# Designing a nanobody against a Chloroflexota nucleotidyl transferase domain

The target is a polymerase nucleotidyl transferase domain-containing protein from Chloroflexota.

Target sequence: MNFDQIRQFAPQLFKIAQKYGILKIYVFGSIARGNSTLQSDVDFLVEMQEGRSLFGIAGFGYEAEKLLGIRVDVVPLSTLVHINDQEFVVNIQKEAIAL

Starting nanobody, numbered sequentially along the chain: QVQLQESGGGLVQAGGSLRLSCAASGGISSLYGMAWFRQAPGKAREFAAGISRDGDYIDYEDSVKGRFTISRDNAKNTMYLQMNSLKPEDTAVYYCAAIVFDLDYINRGSTGEAYWGKGTQVTVSS

The two are predicted to dock like this:
């Protein structure tokens, strides 16, 4: 699946995101770089509404997987500061594409 | 891989109580917390309650506040959901979820995952 295919699902993804208190959805990883395979996961970076817990990410991931028919990984923007690999964090921020 | 096993579901009359358990096994070094979701017939899976790894943050869906109590026994790696004053509307399959963030993102390309149990049925008769 490529980025243009994911973008076609954006209205449905935003509806799911709203349910779980997600304000913004970005794509990163191989899909954002344009080098995804048929086996590639979809990597979402999400911005949570202020004051919302992170438990809703499990719900968003589950429903997004059902919608897209492929594995989905979900990373909250707020957790990036805790990642030890600084180069990885910088690369996500550079490559992320807003839906 | 994290493995989750729910138990404690069953049939109960309205006003009754049940206690669900979710035993976690496998490596969970980056656990953010655990949660209960529920799925009523013909409906989407919905958040019910969550508890952080250290037990210092707890969240409830509004419809269960005051009736459900989530807790965790870290020595047993087990989460519990005490469900009191049950209503027919609480009838659902209850799923345990473990929310994991891998803070050492070196392999696999993933820093956020949810692991799910197979679910336990709760049926509340009127």
């Amino acid at each position: 699946m490529n980025f243009d295919q994911i973008r076609q699902f954006a209205p449905q993804l935003f509806k799911i995101a709203q349910k779980y208190g997600i304000l913004k959805i970005y794509v990163f990883g191989s899909i954002a770089r344009g080098n995804s395979t048929l086996q590639s996961d979809v990597d979402f970076l999400v911005e949570m509404q202020e004051g919302r817990s992170l438990f809703g990410i499990a719900g968003f991931g589950y429903e997004a997987e059902k919608l897209l028919g492929i594995r989905v990984d979900v990373v909250p923007l707020s957790t990036l500061v805790h990642i030890n690999d600084q180069e990885f964090v910088v690369n996500i921020q550079k490559e992320a594409i807003a839906l | 891989q994290v493995q989750l096993q729910e138990s404690g579901g069953g049939l109960v009359q309205a006003g009754g109580s049940l206690r669900l358990s979710c035993a976690a096994s496998g490596g969970i070094s980056s656990l953010y917390g655990m949660a209960w979701f529920r799925q009523a017939p013909g409906k989407a899976r919905e958040f019910a309650a969550g508890i952080s790894r250290d037990g210092d943050y707890i969240d409830y869906e509004d419809s269960v506040k005051g009736r459900f109590t989530i807790s965790r026994d870290n020595a047993k790696n087990t989460m519990y959901l005490q469900m009191n004053s049950l209503k027919p509307e609480d009838t659902a399959v209850y799923y345990c979820a473990a929310i994991v963030f891998d803070l050492d993102y070196i392999n696999r390309g993933s820093t956020g995952e949810a692991y799910w149990g197979k679910g336990t049925q709760v049926t509340v008769s009127s």

Nothing here is measured: every structure and every effect on binding is a model's prediction.

## Trial 1

How is binding expected to fare with alanine in place of Gly50 in the binder's CDR2?

It is likely much impaired relative to the starting design, which remains the baseline. Gly50 only grazes target Phe55, and with alanine no reliable complex emerges. There may be no room for even a methyl group.

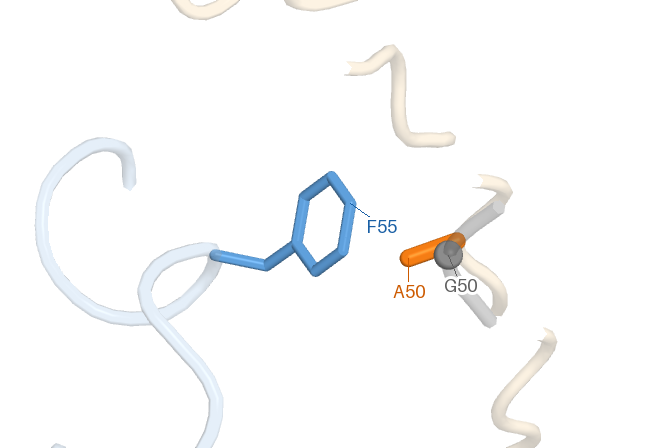
Alanine in place of binder Gly50 near target Phe55, with the old side chain gray, the new one orange and target residues blue. Each close-up shows one of several predicted models, with close polar atoms joined by dashes; only those that persist from model to model count as bonds in the text.

## Trial 2

Does threonine in place of CDR3's Leu103 make a stronger binder, a weaker one or no change?

Essentially no change is predicted, so the baseline stays. Threonine rests against target His82 as leucine does, though the backbone hydrogen bond to target Asn84 disappears. A large hydrophobic side chain seems unnecessary here.

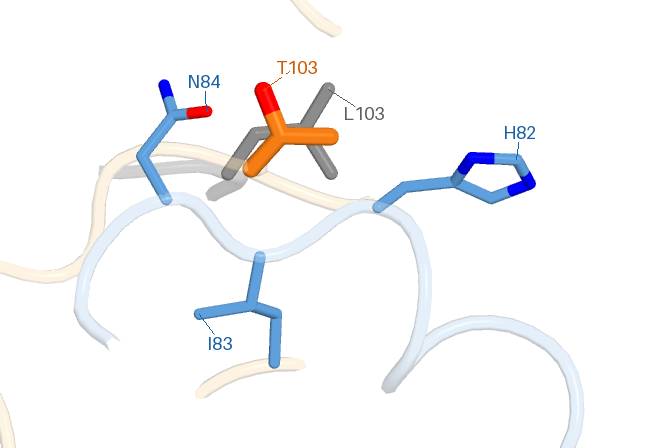
Threonine in place of binder Leu103, with target His82, Ile83 and Asn84.

## Trial 3

If we put leucine in place of CDR1's Gly33 and serine in place of CDR2's Asp59, does binding go down?

Yes, predicted binding drops sharply, and neither swap is kept. In the baseline, Gly33 brushes target Phe55, while Asp59 lies against that ring and hydrogen-bonds to target Ser53. The variant has no dependable placement, and either swap could be responsible.

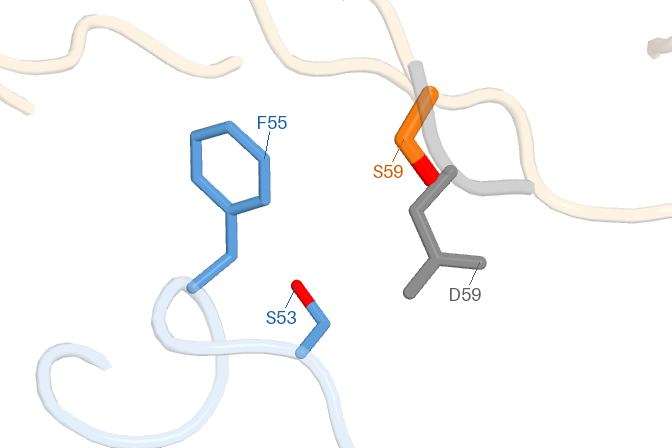
Serine in place of binder Asp59, with target Ser53 and Phe55.

## Trial 4

What outcome is expected from threonine in place of CDR2's Ile51?

Binding is likely comparable to the baseline, which stands. Both side chains hardly reach target Phe55, which may explain the tolerance. Binder Ile99 gains a contact with target Ile57, without evident benefit.

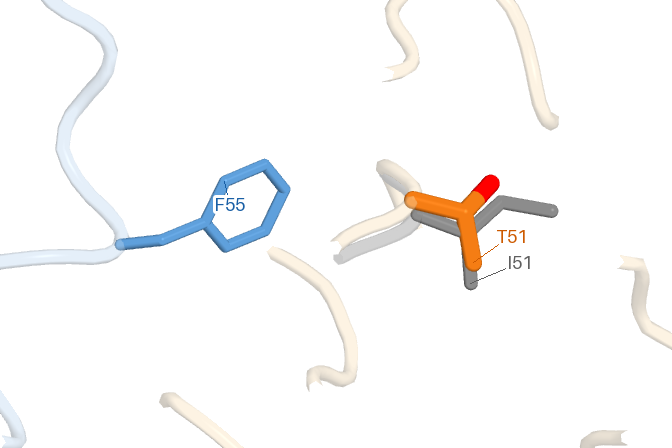
Threonine in place of binder Ile51, with target Phe55.

## Trial 5

Stronger, weaker or unchanged: where does leucine in place of binder Gly33 fall on its own?

It is predicted to be a far weaker binder and is dropped. Again no convincing complex forms, so this swap suffices to explain trial 3. Leucine probably crowds the space around target Phe55.

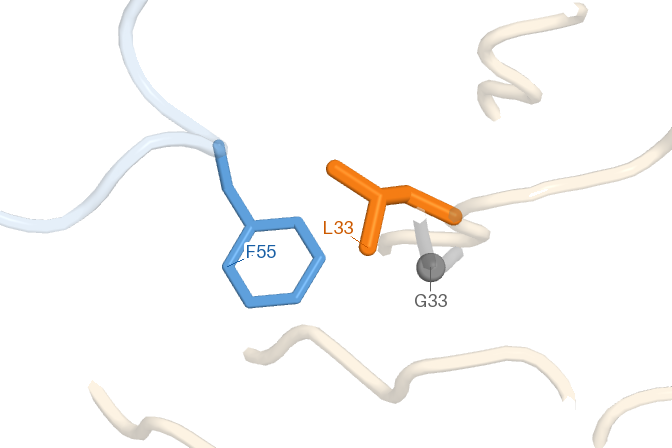
Leucine in place of binder Gly33, with target Phe55.

## Trial 6

With proline in place of Leu103 and serine in place of Thr111, both in CDR3, does binding go down?

No, it is predicted to go up, and this becomes the baseline. Proline keeps the backbone bond to target Asn84 but leaves target His82. Serine gives up threonine's packing against target Val75 and Phe88. These losses do not explain the gain; proline may stiffen the loop, but neither swap is tested alone.

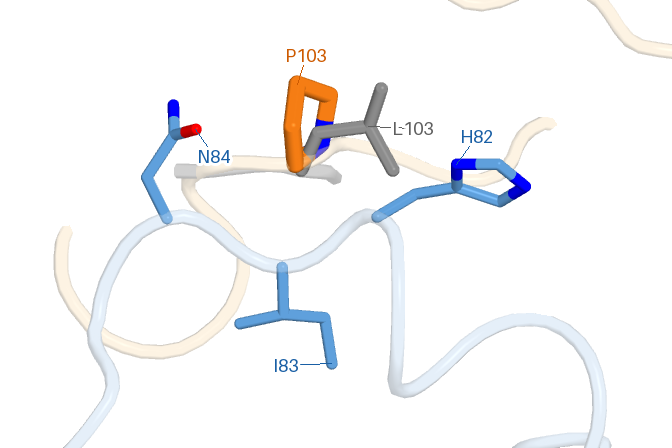
Proline in place of binder Leu103, with target His82, Ile83 and Asn84.

## Trial 7

How should lysine in place of Asp104 and arginine in place of Ser111, both in CDR3, affect binding?

It is likely impaired, so the baseline holds. Lysine loses aspartate's hydrogen bond to target Asn84, and arginine brings a previously unengaged position against target Arg71, where like charges may repel. Binder Pro103 and Tyr105 also release target Asn84 and Phe88, respectively.

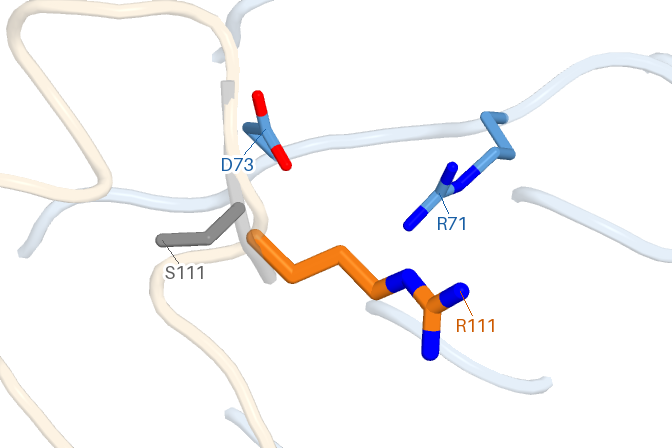
Arginine in place of binder Ser111, with target Arg71 and Asp73.

## Trial 8

Is the binder stronger, weaker or the same with leucine in place of its Ile51 and serine in place of CDR3's Glu113?

It is modelled as stronger, and both swaps enter the baseline. Position 51 stays peripheral. Glutamate only skims target Val74, whereas serine hydrogen-bonds to its backbone and removes a negative charge near target Asp73. The binder also shifts, adding contacts at target Ser53 and Phe55 and losing those at Asn84 and Phe88, so credit is hard to assign.

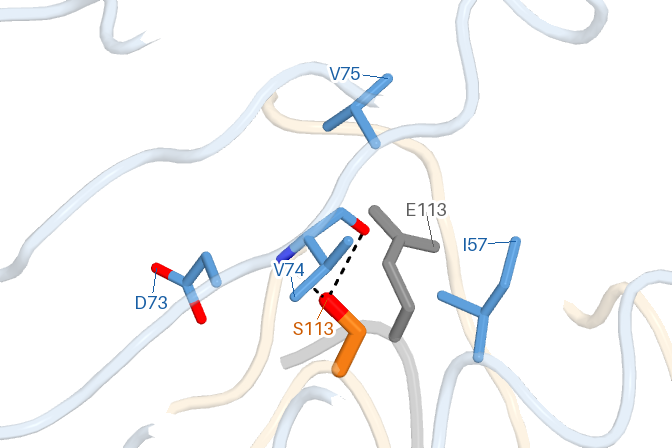
Serine in place of binder Glu113, with target Ile57, Asp73, Val74 and Val75.

## Trial 9

If we introduce phenylalanine in place of CDR1's Tyr32 and tryptophan in place of CDR3's Arg108, does binding fall?

Yes, the predicted fall is steep, and both are discarded. Phenylalanine retains tyrosine's packing on target Leu54 and Phe55. Tryptophan trades a glancing contact with target Arg71 for packing on target Phe28, Asp73, Val75 and Phe88. Meanwhile binder Phe101 leaves target Leu54, and binder Tyr57 leaves target Ser53. The bulky ring may unseat the binder, or the missing hydroxyl may matter.

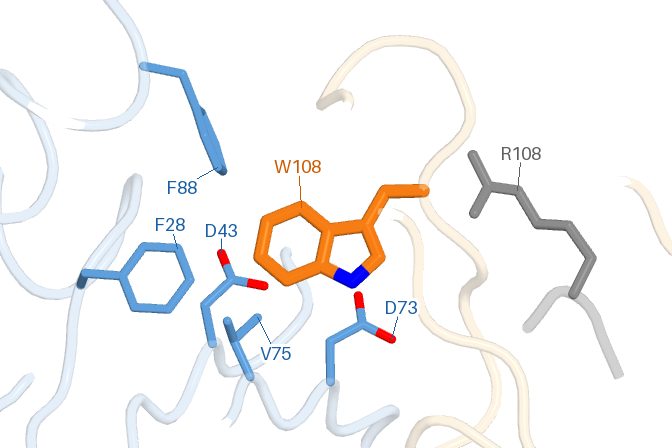
Tryptophan in place of binder Arg108, with target Phe28, Asp43, Asp73, Val75 and Phe88, and the old binder overlaid on the new pose.

## Trial 10

What is the outlook for tyrosine in place of binder Gly50 and isoleucine in place of binder Asp104?

Binding is likely far poorer, and the baseline stays. Isoleucine removes a like charge near target Asp85, yet no credible complex results. Since even alanine is disfavored at position 50, crowding beside target Phe55 is the likelier cause.

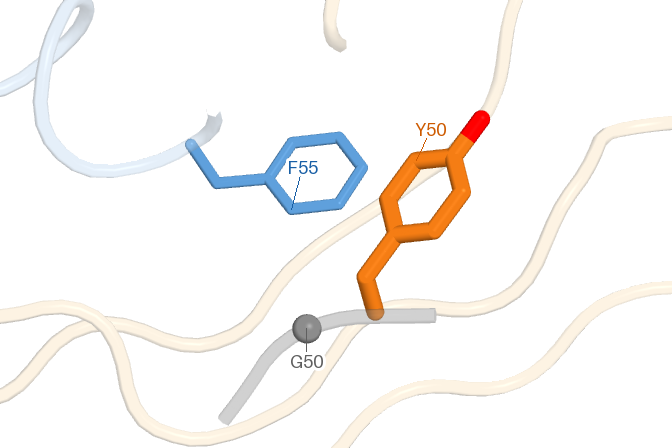
Tyrosine in place of binder Gly50, with target Phe55.

## Trial 11

Does arginine in place of binder Ser113 count as stronger, weaker or no change?

The prediction is weaker, so serine stays. Arginine exchanges the hydrogen bond to target Val74 for salt bridges with target Asp41 and Asp73, but also approaches target Arg71. Binder Ile99 loses target Phe55 and Ala58. Repulsion and lost packing may outweigh the salt bridges.

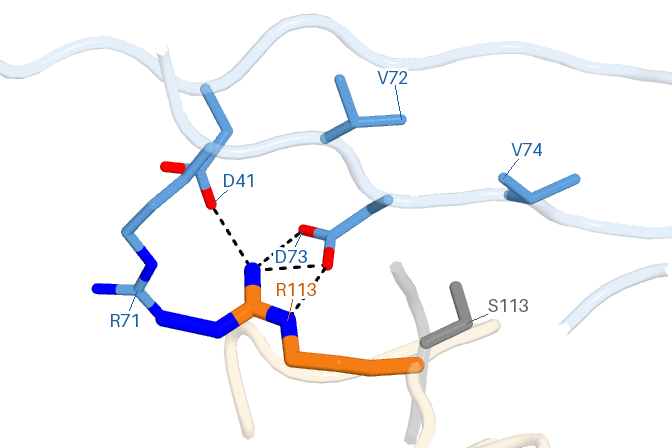
Arginine in place of binder Ser113, with target Asp41, Arg71, Val72, Asp73 and Val74.

## Trial 12

If alanine goes in place of CDR3's Gly112, does binding go down?

Yes, it is expected to drop, and glycine is retained. Its backbone hydrogen bond to target Val72 gives way to a faint contact with target Asp73, and binder Ser111 loses its bond to target Glu65. The loop may need glycine's flexibility to lie along this strand.

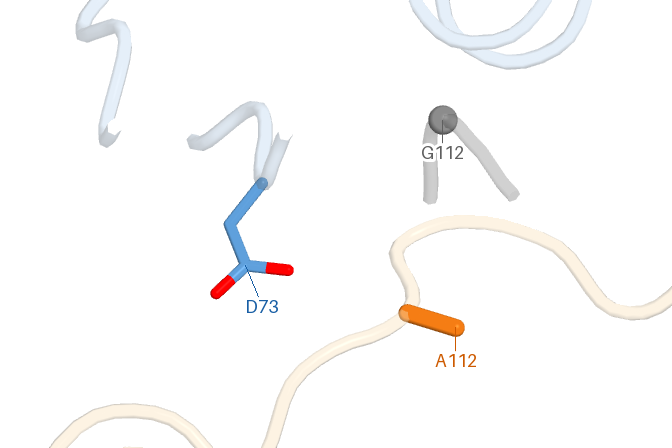
Alanine in place of binder Gly112, with target Asp73, and the old binder overlaid on the new pose.

## Trial 13

How does isoleucine in place of CDR2's Tyr57 compare with the baseline?

Binding is likely improved, and the swap carries forward. Tyrosine presses against target Ser53 and Phe55, while isoleucine scarcely meets either. No new contact explains the gain, though a smaller side chain may ease crowding.

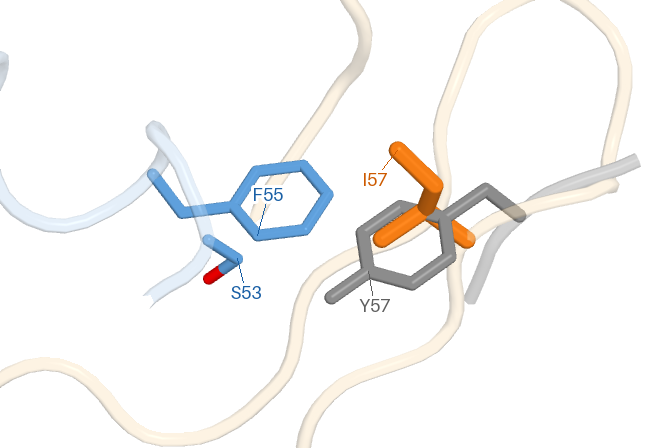
Isoleucine in place of binder Tyr57, with target Ser53 and Phe55.

## Trial 14

With isoleucine in place of binder Leu51 and threonine in place of CDR3's Ile106, is the binder stronger, weaker or unchanged?

It is computed to be stronger and becomes the baseline. Position 51 regains its original residue and remains marginal, while position 106 lets go of target Phe88. Binder Pro103 and Asp104 recover their hydrogen bonds to target Asn84, and framework Phe37 reaches target Tyr20, despite some lost packing at target Ser53 and Phe55. The pair may let the loop settle better.

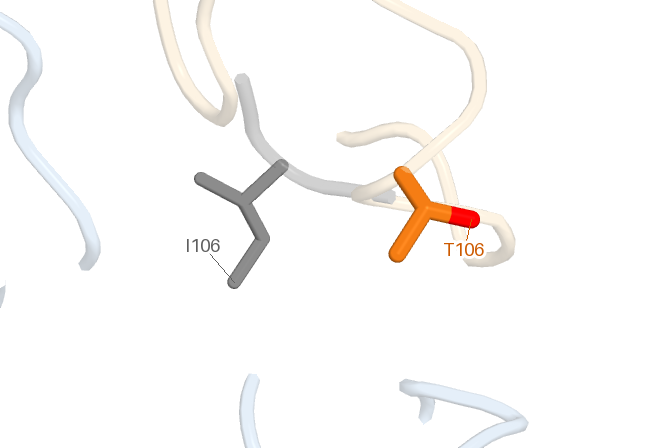
Threonine in place of binder Ile106, with the old binder overlaid on the new pose and no target residue near enough to draw.

## Trial 15

Does binding decline with tyrosine in place of binder Asp59 and leucine in place of CDR3's Tyr105?

Yes, a large decline is predicted, and neither is adopted. Tyrosine packs on target Ser53 and Phe55 but lacks aspartate's hydrogen bond to Ser53. Position 105 moves from target Phe88 to Asp73, a poor partner for leucine. Binder Tyr32 also loses its bond to target Leu54's backbone. Either swap could drive the loss.

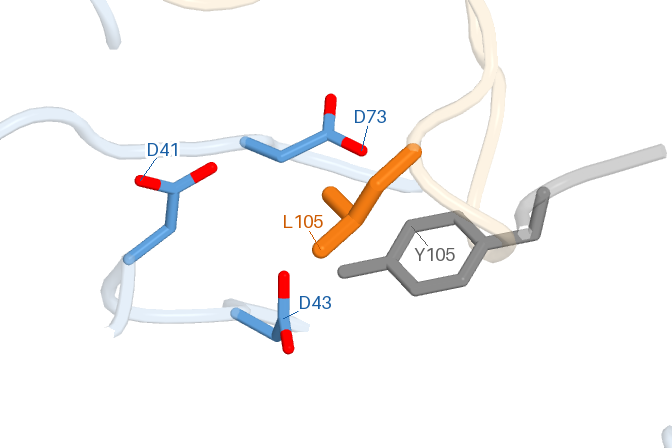
Leucine in place of binder Tyr105, with target Asp41, Asp43 and Asp73, and the old binder overlaid on the new pose.

## Trial 16

What effect is expected from asparagine in place of binder Tyr32?

Binding is likely much impaired, so tyrosine stays. It packs against target Leu54 and Phe55 and hydrogen-bonds to Leu54's backbone, while asparagine, shorter and more polar, holds no lasting contact. Binder Ala35 and Asp104 also lose target Phe55 and Asn84, respectively, suggesting that Tyr32 anchors the wider interface.

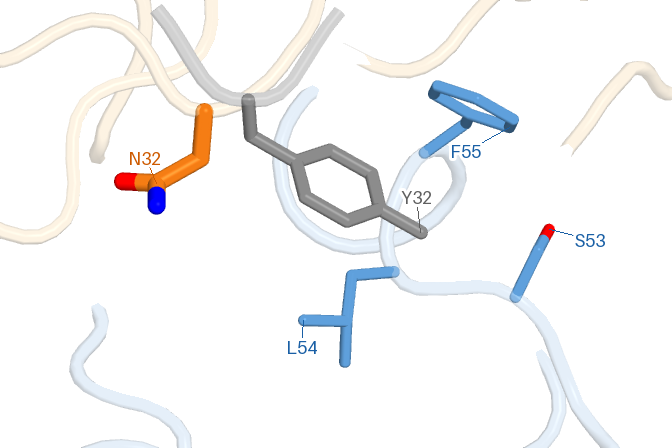
Asparagine in place of binder Tyr32, with target Ser53, Leu54 and Phe55.

## Trial 17

Stronger, weaker or no change: what follows from leucine in place of binder Gly50 and glutamate in place of binder Pro103?

The binder is predicted to be far weaker, and the baseline stands. Proline's backbone bonds to target Asn84 in the baseline, but the variant finds no trustworthy pose. Glutamate's role is unresolved, since every tested design with a side chain at position 50 behaves this way.

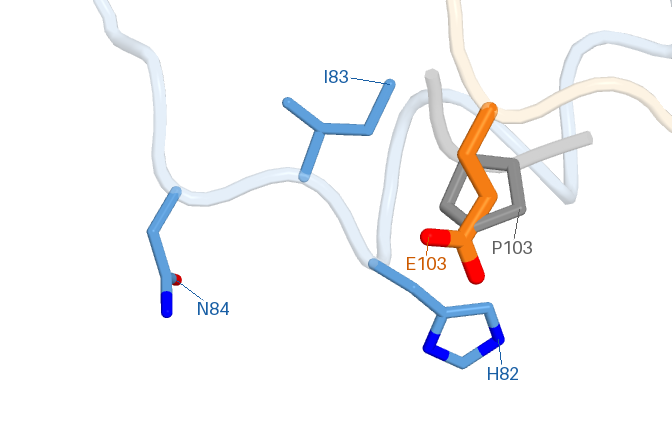
Glutamate in place of binder Pro103, with target His82, Ile83 and Asn84.

## What this target favors

The best design comes from trial 14 and is predicted to bind far better than the start, with a confidently modelled interface. It differs by Ile57, Pro103, Thr106, Ser111 and Ser113.

Final nanobody: QVQLQESGGGLVQAGGSLRLSCAASGGISSLYGMAWFRQAPGKAREFAAGISRDGDIIDYEDSVKGRFTISRDNAKNTMYLQMNSLKPEDTAVYYCAAIVFDPDYTNRGSSGSAYWGKGTQVTVSS

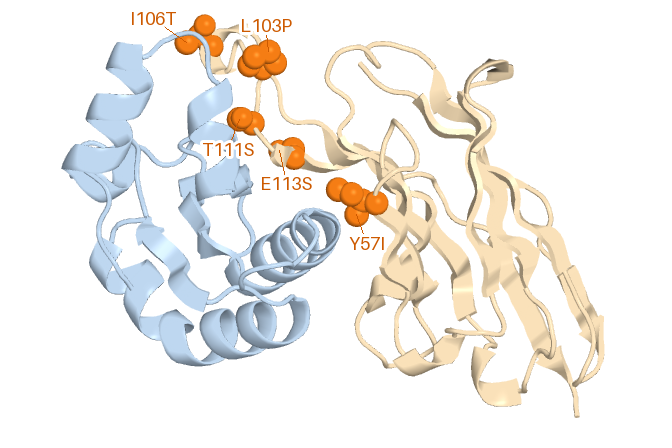
The final complex, with the target pale blue, the binder pale orange and side chains that differ from the start as orange spheres.

The predictions favor hydrophobic and aromatic cover for the target's helix from Leu54 to Tyr62. Binder Tyr32, Ala35 and Phe47 surround target Phe55, and binder Phe101 meets target Leu54, Ile57, Pro76 and Thr79. Binder Phe37, Ile99, Ala114 and Trp116 cover target Ala58, while binder Arg45 hydrogen-bonds to target Lys19, Tyr20 and Tyr62. Of these binder residues, only Tyr32 is varied, and both designs replacing it fare much worse.

Around that core, the favored design uses short polar contacts: binder Asp59 to target Ser53, binder Asp104 and the Pro103 backbone to target Asn84, and binder Ser110 and Ser113 to target Asp73. Binder Tyr105 supplies a ring against target Phe88.

The predictions also favor keeping glycine at binder positions 33, 50 and 112, choosing isoleucine over tyrosine at 57, and avoiding arginine near target Arg71. Added bulk and extra contacts do not reliably improve predicted binding to this surface.